# Mutating a nanobody against a Bacteroidales DNA-binding protein

Target sequence: MERGKISIEHSTSGSFKVMIETAGGTVWLTKNEIARLFDVFVPAVSANLRVIFKNKELFETEVTRYHNEVMYYNLDVVISLAFRMKGGFCRAFREWLREQAKRPIVESRQQPIIIQLGKNTFLS

Starting nanobody sequence: QLQLVESGGGLVQAGGSMRLSCAASGSIISGIVGWHRQAPGKQRELVAAIMGGVTLYDDSVKGRFTISRDNTKNTVYLQMNSLKVEDTAVYYCARIDQSVGGWDYWGQGTQVTVSS

Predicted complex (target, then binder):
């Protein structure tokens, strides 16, 4: 099972760096991995997961996967947990998310114009 | 590869309501998804974002617009109530590219026109 990767690193300059490499549009982490990611105890992760699912903030069947007797939680769970828990790593992740959402739109990803003679839309 | 398609726009009178849909294909719609708008002669601006189970709104739409996600339909919605003429714009759906950062996977846009 491809799980992707996510990490939060605290640099020597005192800043945090968030790195995400998705697989199939998400990541898949265990409770222990989430606890390590955010530098919190597993019971805190478990307690907040119960609140998230009880409040229907996320639906457990949609954001979990059971594989080889291990429960995995996707990126949506990781994000929701960051907004519910205290600590420097959670705060850094929340601020990184907000910064990504507020970045000005730039044309750096604009595709070049491609003229395809005889093009069929089913081929592109 | 993730593709997003907007729908649901059109003409509506001030005070009215409208729901926009952002349907995803090629990948699950997870992470940070946002609705943006671009009025004539203005820059594209973020209107609302959903980040996991948490939502953010621009102050100009707070209390009137609601962003939501239905993972079973792989779709993000923008419910727009109490519409004003200044809400007139092309509305775009996009997702943050978590690998490099920044908004990407832009849809084609859907026009919303609010008449007085």

The target is a Bacteroidales DNA-binding protein whose gene clusters with a Type I restriction-modification system. Its site combines hydrophobic helix residues (F83, L97, A101), polar and acidic ones (E62, D76, S80, Q100), a strand at I20, and loops around G24 and I105.

Numbering is sequential along each chain, not by an antibody scheme. Every structure and outcome here is a computed prediction, and no binding has been measured. Each variant mutates the incumbent, the best design so far, which is initially the starting nanobody.

## I96Q and G102W

Problem: In CDR3, I96 rests against target Q100, while G102 grazes target Q100 and R103. Is the I96Q, G102W variant predicted to bind better, worse or the same?

Solution: Worse. The nanobody cannot be placed reliably. Glutamine may weaken the packing, or tryptophan may crowd a space that fits glycine.

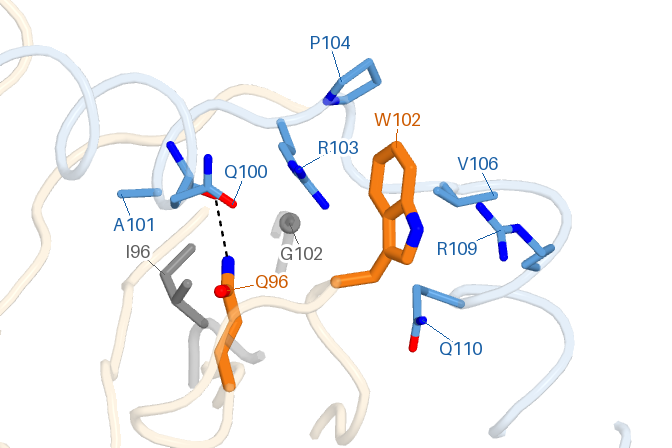
G102W and I96Q near target Q100, A101 and R103, with old side chains gray, new ones orange and target residues blue. These views use one predicted model apiece and draw its polar contacts as dashes; the text goes by what most predictions agree on, which may be fewer bonds.

## G52S and D104Y

Problem: CDR2's G52 skims target L58, D76, I79 and S80, and CDR3's D104 forms a salt bridge with target R109. What impact do G52S and D104Y have?

Solution: Predicted binding strength decreases. No dependable complex emerges. Serine may crowd the target helix or tyrosine may fit poorly, but their effects cannot be separated.

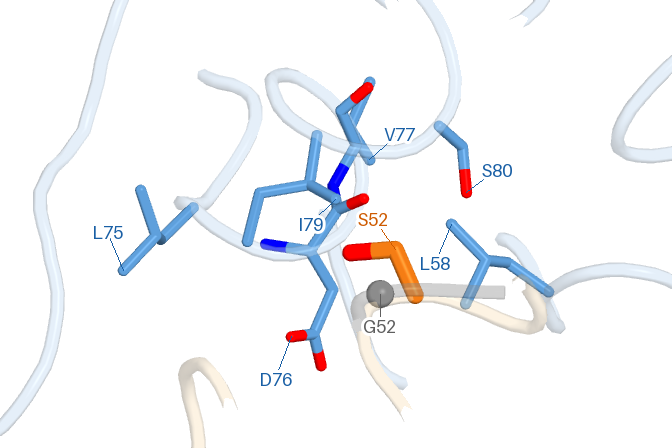
G52S laid onto the incumbent's pose, beside target L58, D76, I79 and S80.

## S30H, G31F and I96H

Problem: In CDR1, S30 and the G31 backbone hydrogen-bond to target D76, while CDR3's I96 contacts target Q100. Which way does affinity move with S30H, G31F and I96H?

Solution: Downward, in the prediction. The binding geometry becomes uncertain, possibly because bulky rings keep CDR1 from approaching target D76.

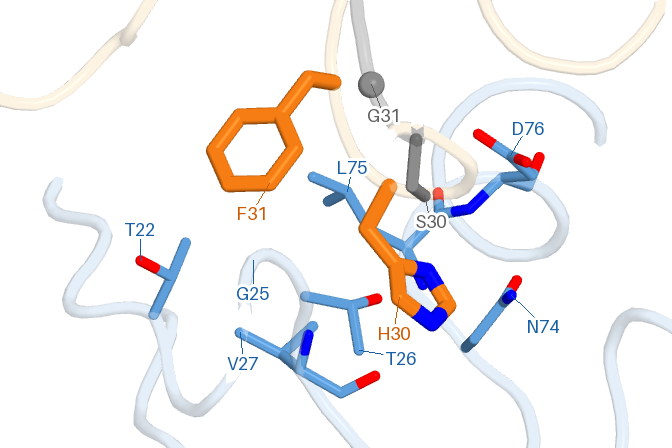
S30H and G31F laid onto the incumbent's pose, near target T26, L75 and D76.

## S99R, G102A and D104F

Problem: Within CDR3, S99 brushes target I20 and T22, G102 grazes target Q100 and R103, and D104 pairs with target R109. How do S99R, G102A and D104F look for binding?

Solution: Poor; predicted binding deteriorates. There is no trustworthy pose to inspect. Every replacement is larger, so the loop may no longer fit.

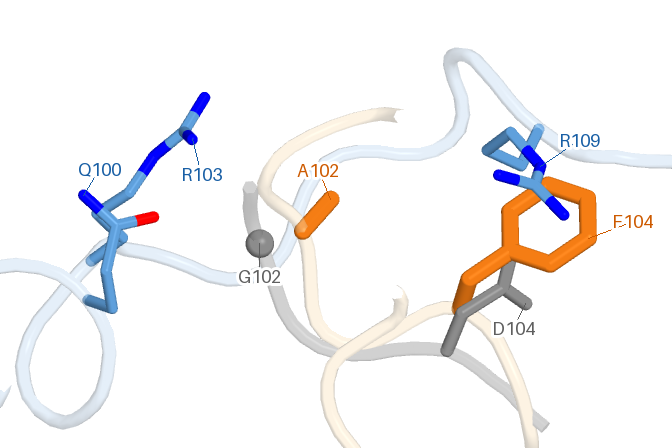
D104F and G102A laid onto the incumbent's pose, with target Q100, R103 and R109.

## M51N and I96G

Problem: CDR2's M51 lies against target F83 and L97, and CDR3's I96 against target Q100. Do M51N and I96G make binding better, worse or the same?

Solution: Worse, as modelled. Placement is unreliable, plausibly because polar asparagine and tiny glycine both remove hydrophobic surface.

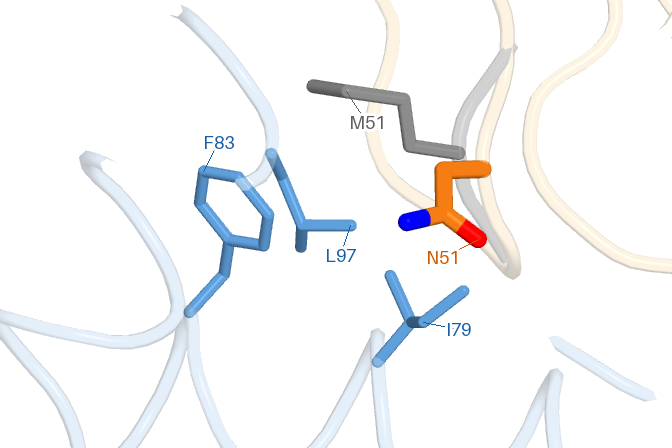
M51N laid onto the incumbent's pose, facing target I79, F83 and L97.

## I96V and Q98K

Problem: In CDR3, I96 meets target Q100, and Q98 nestles against target I20, T22 and L75. How do I96V and Q98K affect binding strength?

Solution: It is predicted to decrease. No clear docking geometry remains. Valine shortens the side chain's reach, and lysine may bring an unpaired charge to a largely nonpolar patch.

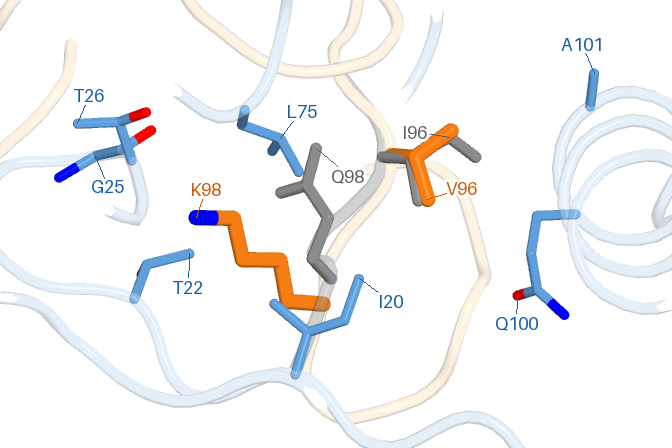
Q98K and I96V laid onto the incumbent's pose, near target I20, T22, L75 and Q100.

## S27M, M51Y and W103Y

Problem: CDR1's S27 hydrogen-bonds to the target G24 backbone, and M51 contacts target F83 and L97. CDR3's W103 leans on target A101 and hydrogen-bonds to its backbone. Where does affinity go with S27M, M51Y and W103Y?

Solution: Predicted affinity moves downward. The complex is too uncertain to read, though a rigid tyrosine ring may not fit where flexible M51 does.

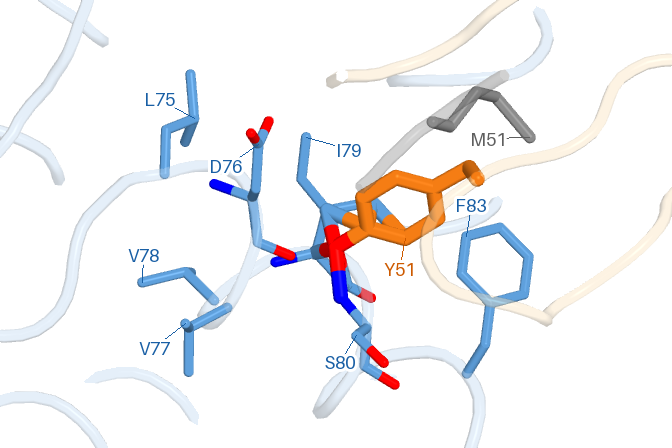
M51Y beside target D76, I79, S80 and F83.

## I28T and D104Q

Problem: CDR1's I28 touches target T26, and CDR3's D104 pairs with target R109. How do I28T and D104Q look?

Solution: Promising: predicted binding improves, and this variant becomes the incumbent. T28 contacts target G25 and T26, while Q104 gives up the salt bridge and only brushes target I105. Binder R95 gains a hydrogen bond to the target G25 backbone, and I96 reaches target A101. The smaller threonine may let the loops settle closer, though either mutation could be responsible.

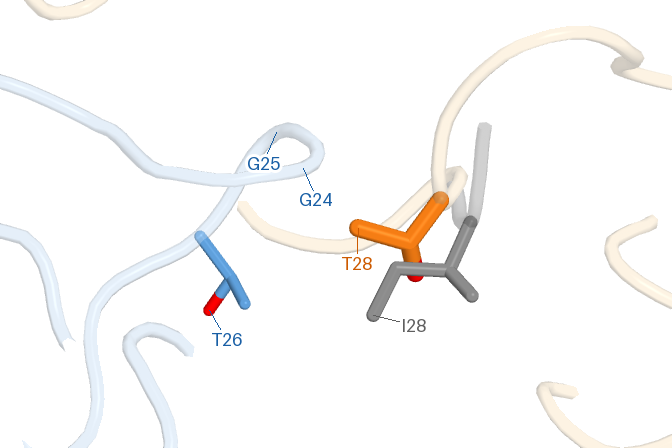
I28T beside target G24, G25 and T26.

## I96S, Q98N and S99G

Problem: In CDR3, I96 now contacts target Q100 and A101, Q98 meets target I20 and L75, and S99 hydrogen-bonds to the target I20 backbone. Is binding better, worse or the same with I96S, Q98N and S99G?

Solution: Far worse, by prediction. No credible pose survives. Shortening these side chains probably removes packing, and glycine may loosen the loop.

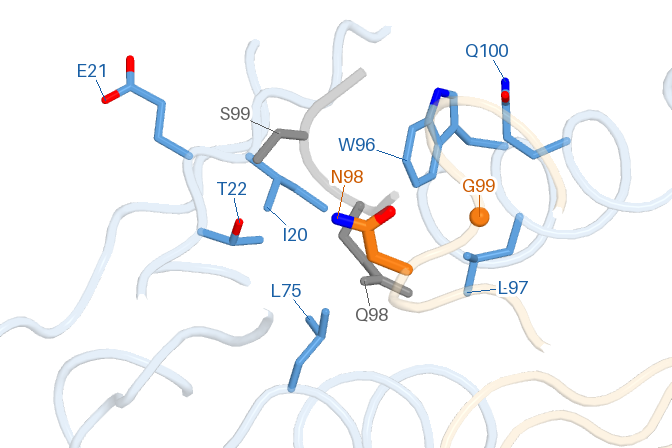
Q98N and S99G near target I20, T22, L75 and W96.

## V54I, I96F and S99T

Problem: CDR2's V54 touches target F83, I96 contacts target Q100 and A101, and S99 bonds to the target I20 backbone. What impact do V54I, I96F and S99T have?

Solution: Computed binding strength decreases sharply. The nanobody's position becomes uncertain. Each mutation roughly preserves polarity but adds bulk, suggesting limited room at one or more of these positions.

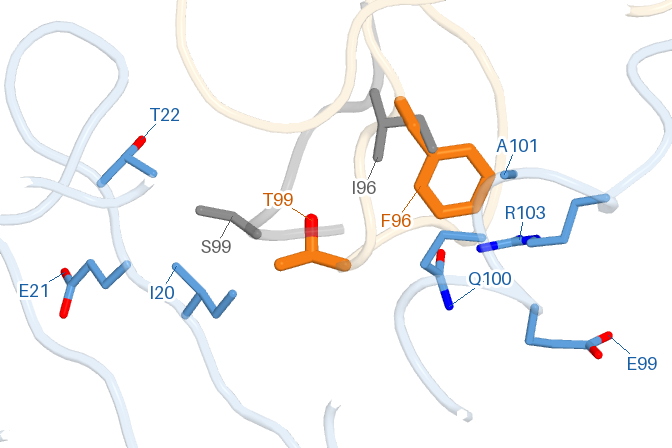
I96F and S99T laid onto the incumbent's pose, near target I20, T22, Q100 and A101.

## S99I and Q104I

Problem: In CDR3, S99 bonds to the target I20 backbone, and Q104 grazes target I105. Which direction does affinity take with S99I and Q104I?

Solution: Downward, as computed. I99 has no stable partner, and I104 only skims target V106 and E107. The pose shifts, bringing binder V100 onto target V106 but parting T28 from target G25 and I96 from target A101. Losing serine's hydroxyl may release CDR3 from the target strand.

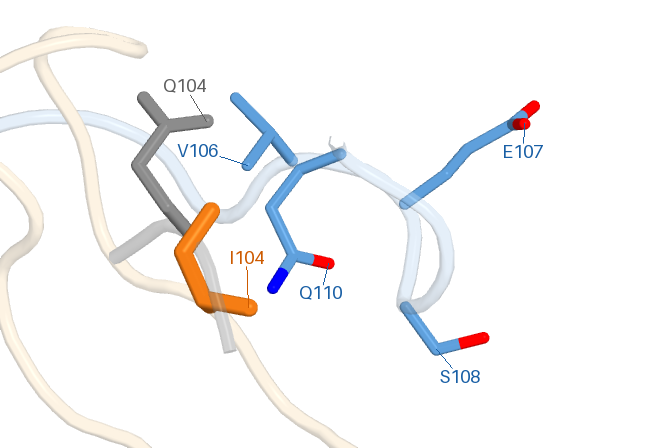
Q104I near target V106, E107 and S108.

## G53Y, V54E and W103E

Problem: In CDR2, the G53 backbone hydrogen-bonds to target S80, and V54 meets target F83. W103 bonds to the target A101 backbone and rests on target A101 and I105. How do G53Y, V54E and W103E look?

Solution: Very poor; predicted binding deteriorates greatly. No reliable complex forms in the model. A charge beside target F83, or a large ring replacing glycine, could be responsible.

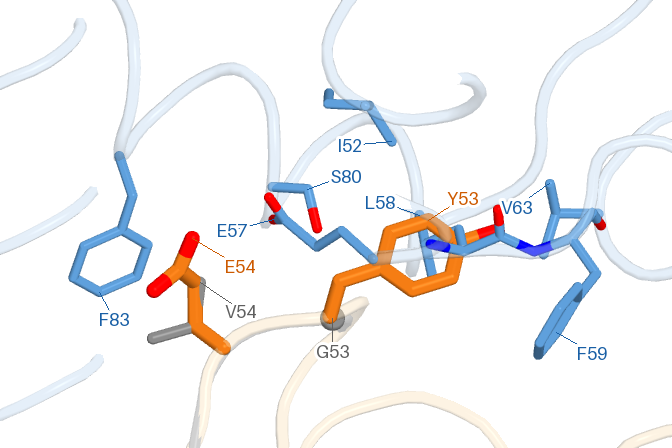
V54E and G53Y laid onto the incumbent's pose, near target E57, L58, S80 and F83.

## G53A, R95K and W103Y

Problem: G53 bonds to target S80, CDR3's R95 to the target G25 backbone, and W103 to target A101 while also touching target I105. Is the G53A, R95K, W103Y variant better, worse or the same?

Solution: Better in predicted binding, so it becomes the incumbent. These hydrogen bonds persist, and A53 adds contact with target E57 and L58. The pose shifts: Y103 leaves target I105, Q98 trades target L75 for W96, and S99 gains a hydrogen bond to target T22. Alanine's methyl may fill a small gap, although no mutation is isolated.

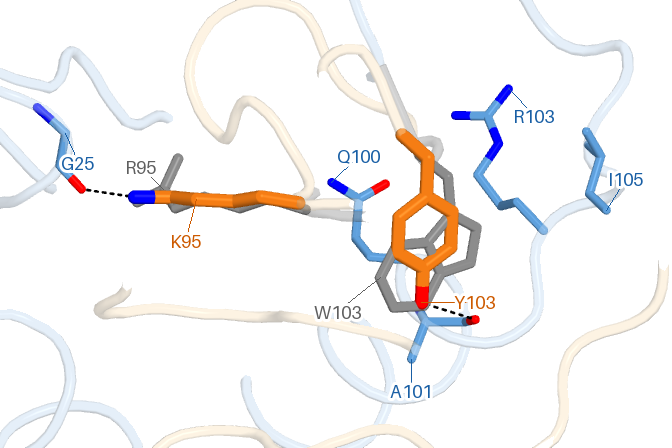
W103Y and R95K with target G25, A101 and I105.

## S27Q and L56W

Problem: S27 bonds to the target G24 backbone, and CDR2's L56 lies against target K102. What do S27Q and L56W do to binding strength?

Solution: It is expected to decrease. Q27 touches target G24 and G25 without the hydrogen bond, and W56 still meets target K102. Binder M51 loses target F83, so the added bulk may disturb CDR2's hydrophobic packing.

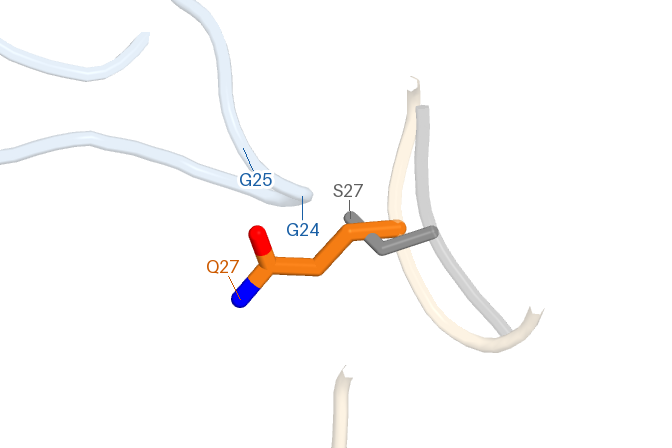
S27Q beside target G24 and G25.

## S27D and Q98P

Problem: CDR1's S27 bonds to the target G24 backbone, and CDR3's Q98 contacts target I20 and W96. Which way does affinity move with S27D and Q98P?

Solution: Upward, in the prediction, making this the incumbent. D27 only grazes target G24 and G25, P98 sits against target I20 and T22, and the G102 backbone gains a hydrogen bond to target Q100. Proline may stiffen CDR3 in a suitable shape, though aspartate could also contribute.

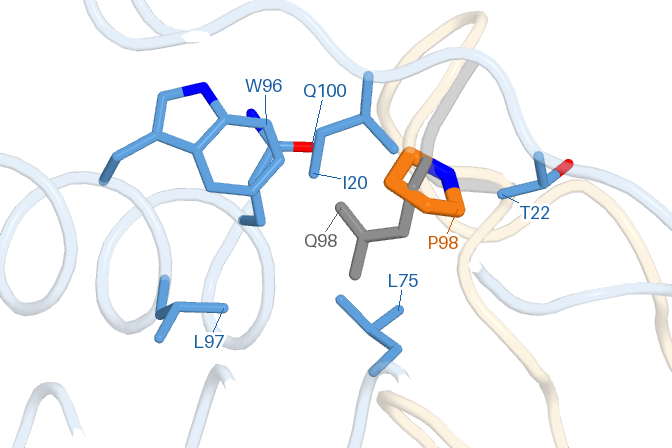
Q98P near target I20, T22 and W96.

## Y103E and Q104D

Problem: In CDR3, Y103 rests on target A101 and bonds to its backbone, while Q104 has no lasting partner. How do Y103E and Q104D look?

Solution: Unremarkable, with predicted binding about unchanged, so the incumbent stays. E103 makes no stable contact, but D104 forms a salt bridge with target R109. In a shifted pose, binder I32 and L46 reach target A101, while G102 loses its bond to target Q100. Gains and losses may cancel.

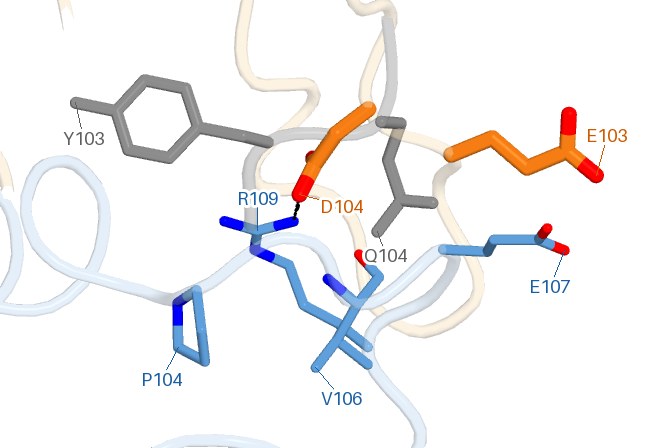
Y103E and Q104D near target V106 and R109, with the incumbent laid onto the new pose.

## T28F and G52Q

Problem: CDR1's T28 now only brushes target G24 and G25, and CDR2's G52 skims target L58, D76, I79 and S80. What is the impact of T28F and G52Q?

Solution: Predicted binding strength falls steeply. F28 grazes target E62, and Q52 hydrogen-bonds to target S80, but the pose shifts and A53 loses target E57 and L58. Glutamine may wedge CDR2 away, costing more than its new bond provides.

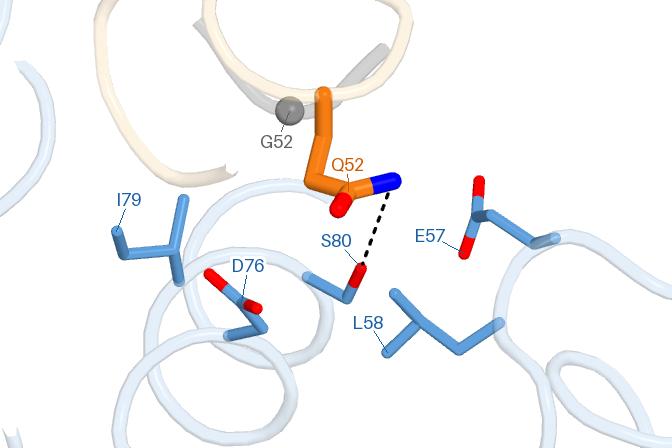
G52Q near target E57, L58 and S80, with the incumbent laid onto the new pose.

## V54W and Q104L

Problem: CDR2's V54 contacts target F83, and CDR3's Q104 lacks a consistent partner. Is binding better, worse or the same with V54W and Q104L?

Solution: Far worse, as modelled. W54 still meets target F83 and L104 reaches target V106, but M51 loses target F83 and G102 loses its bond to target Q100. Tryptophan may displace methionine from its hydrophobic seat.

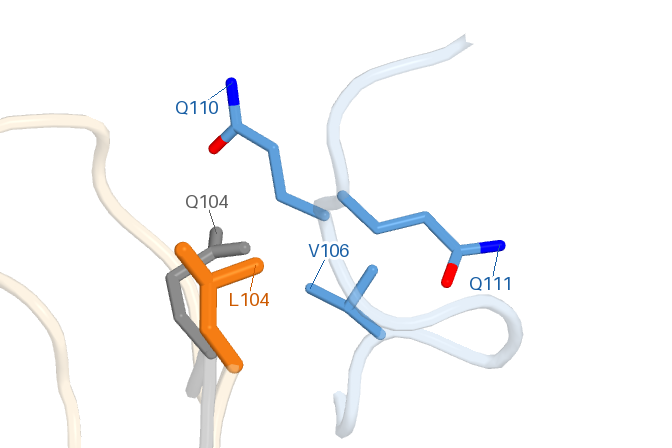
Q104L beside target V106, Q110 and Q111.

## The design with S27D, I28T, G53A, R95K, Q98P, W103Y and D104Q

The best design overall, predicted to bind far better than the start, is: QLQLVESGGGLVQAGGSMRLSCAASGDTISGIVGWHRQAPGKQRELVAAIMGAVTLYDDSVKGRFTISRDNTKNTVYLQMNSLKVEDTAVYYCAKIDPSVGGYQYWGQGTQVTVSS

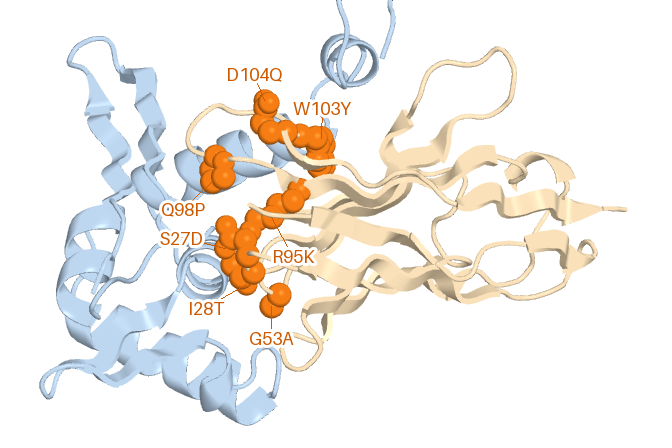
The whole final complex, with the target pale blue, the binder pale orange and side chains that differ from the start as orange spheres.

The predictions favor hydrophobic side chains of moderate size over the target helices: I32 on target I79 and L97, M51 on target F83 and L97, and V54 on target F83. Between M51 and V54, they favor the small G52 and A53. Polar anchors surround this patch, with the G31 backbone and R69 holding target D76, and N71 holding target E62. Framework H36, R44 and W106 cover target I105.

In CDR3, they favor I96 against target Q100, compact P98 and hydrogen-bonding S99 beside target I20 and T22, and Y103 on target A101. That ring appears replaceable when D104 accompanies the change, and the salt bridge to target R109 appears optional.

They disfavor enlarging binder G52 or V54, replacing M51, I96 or S99, and pulling M51 off target F83. Because every variant combines mutations, these are trends across variants rather than isolated effects.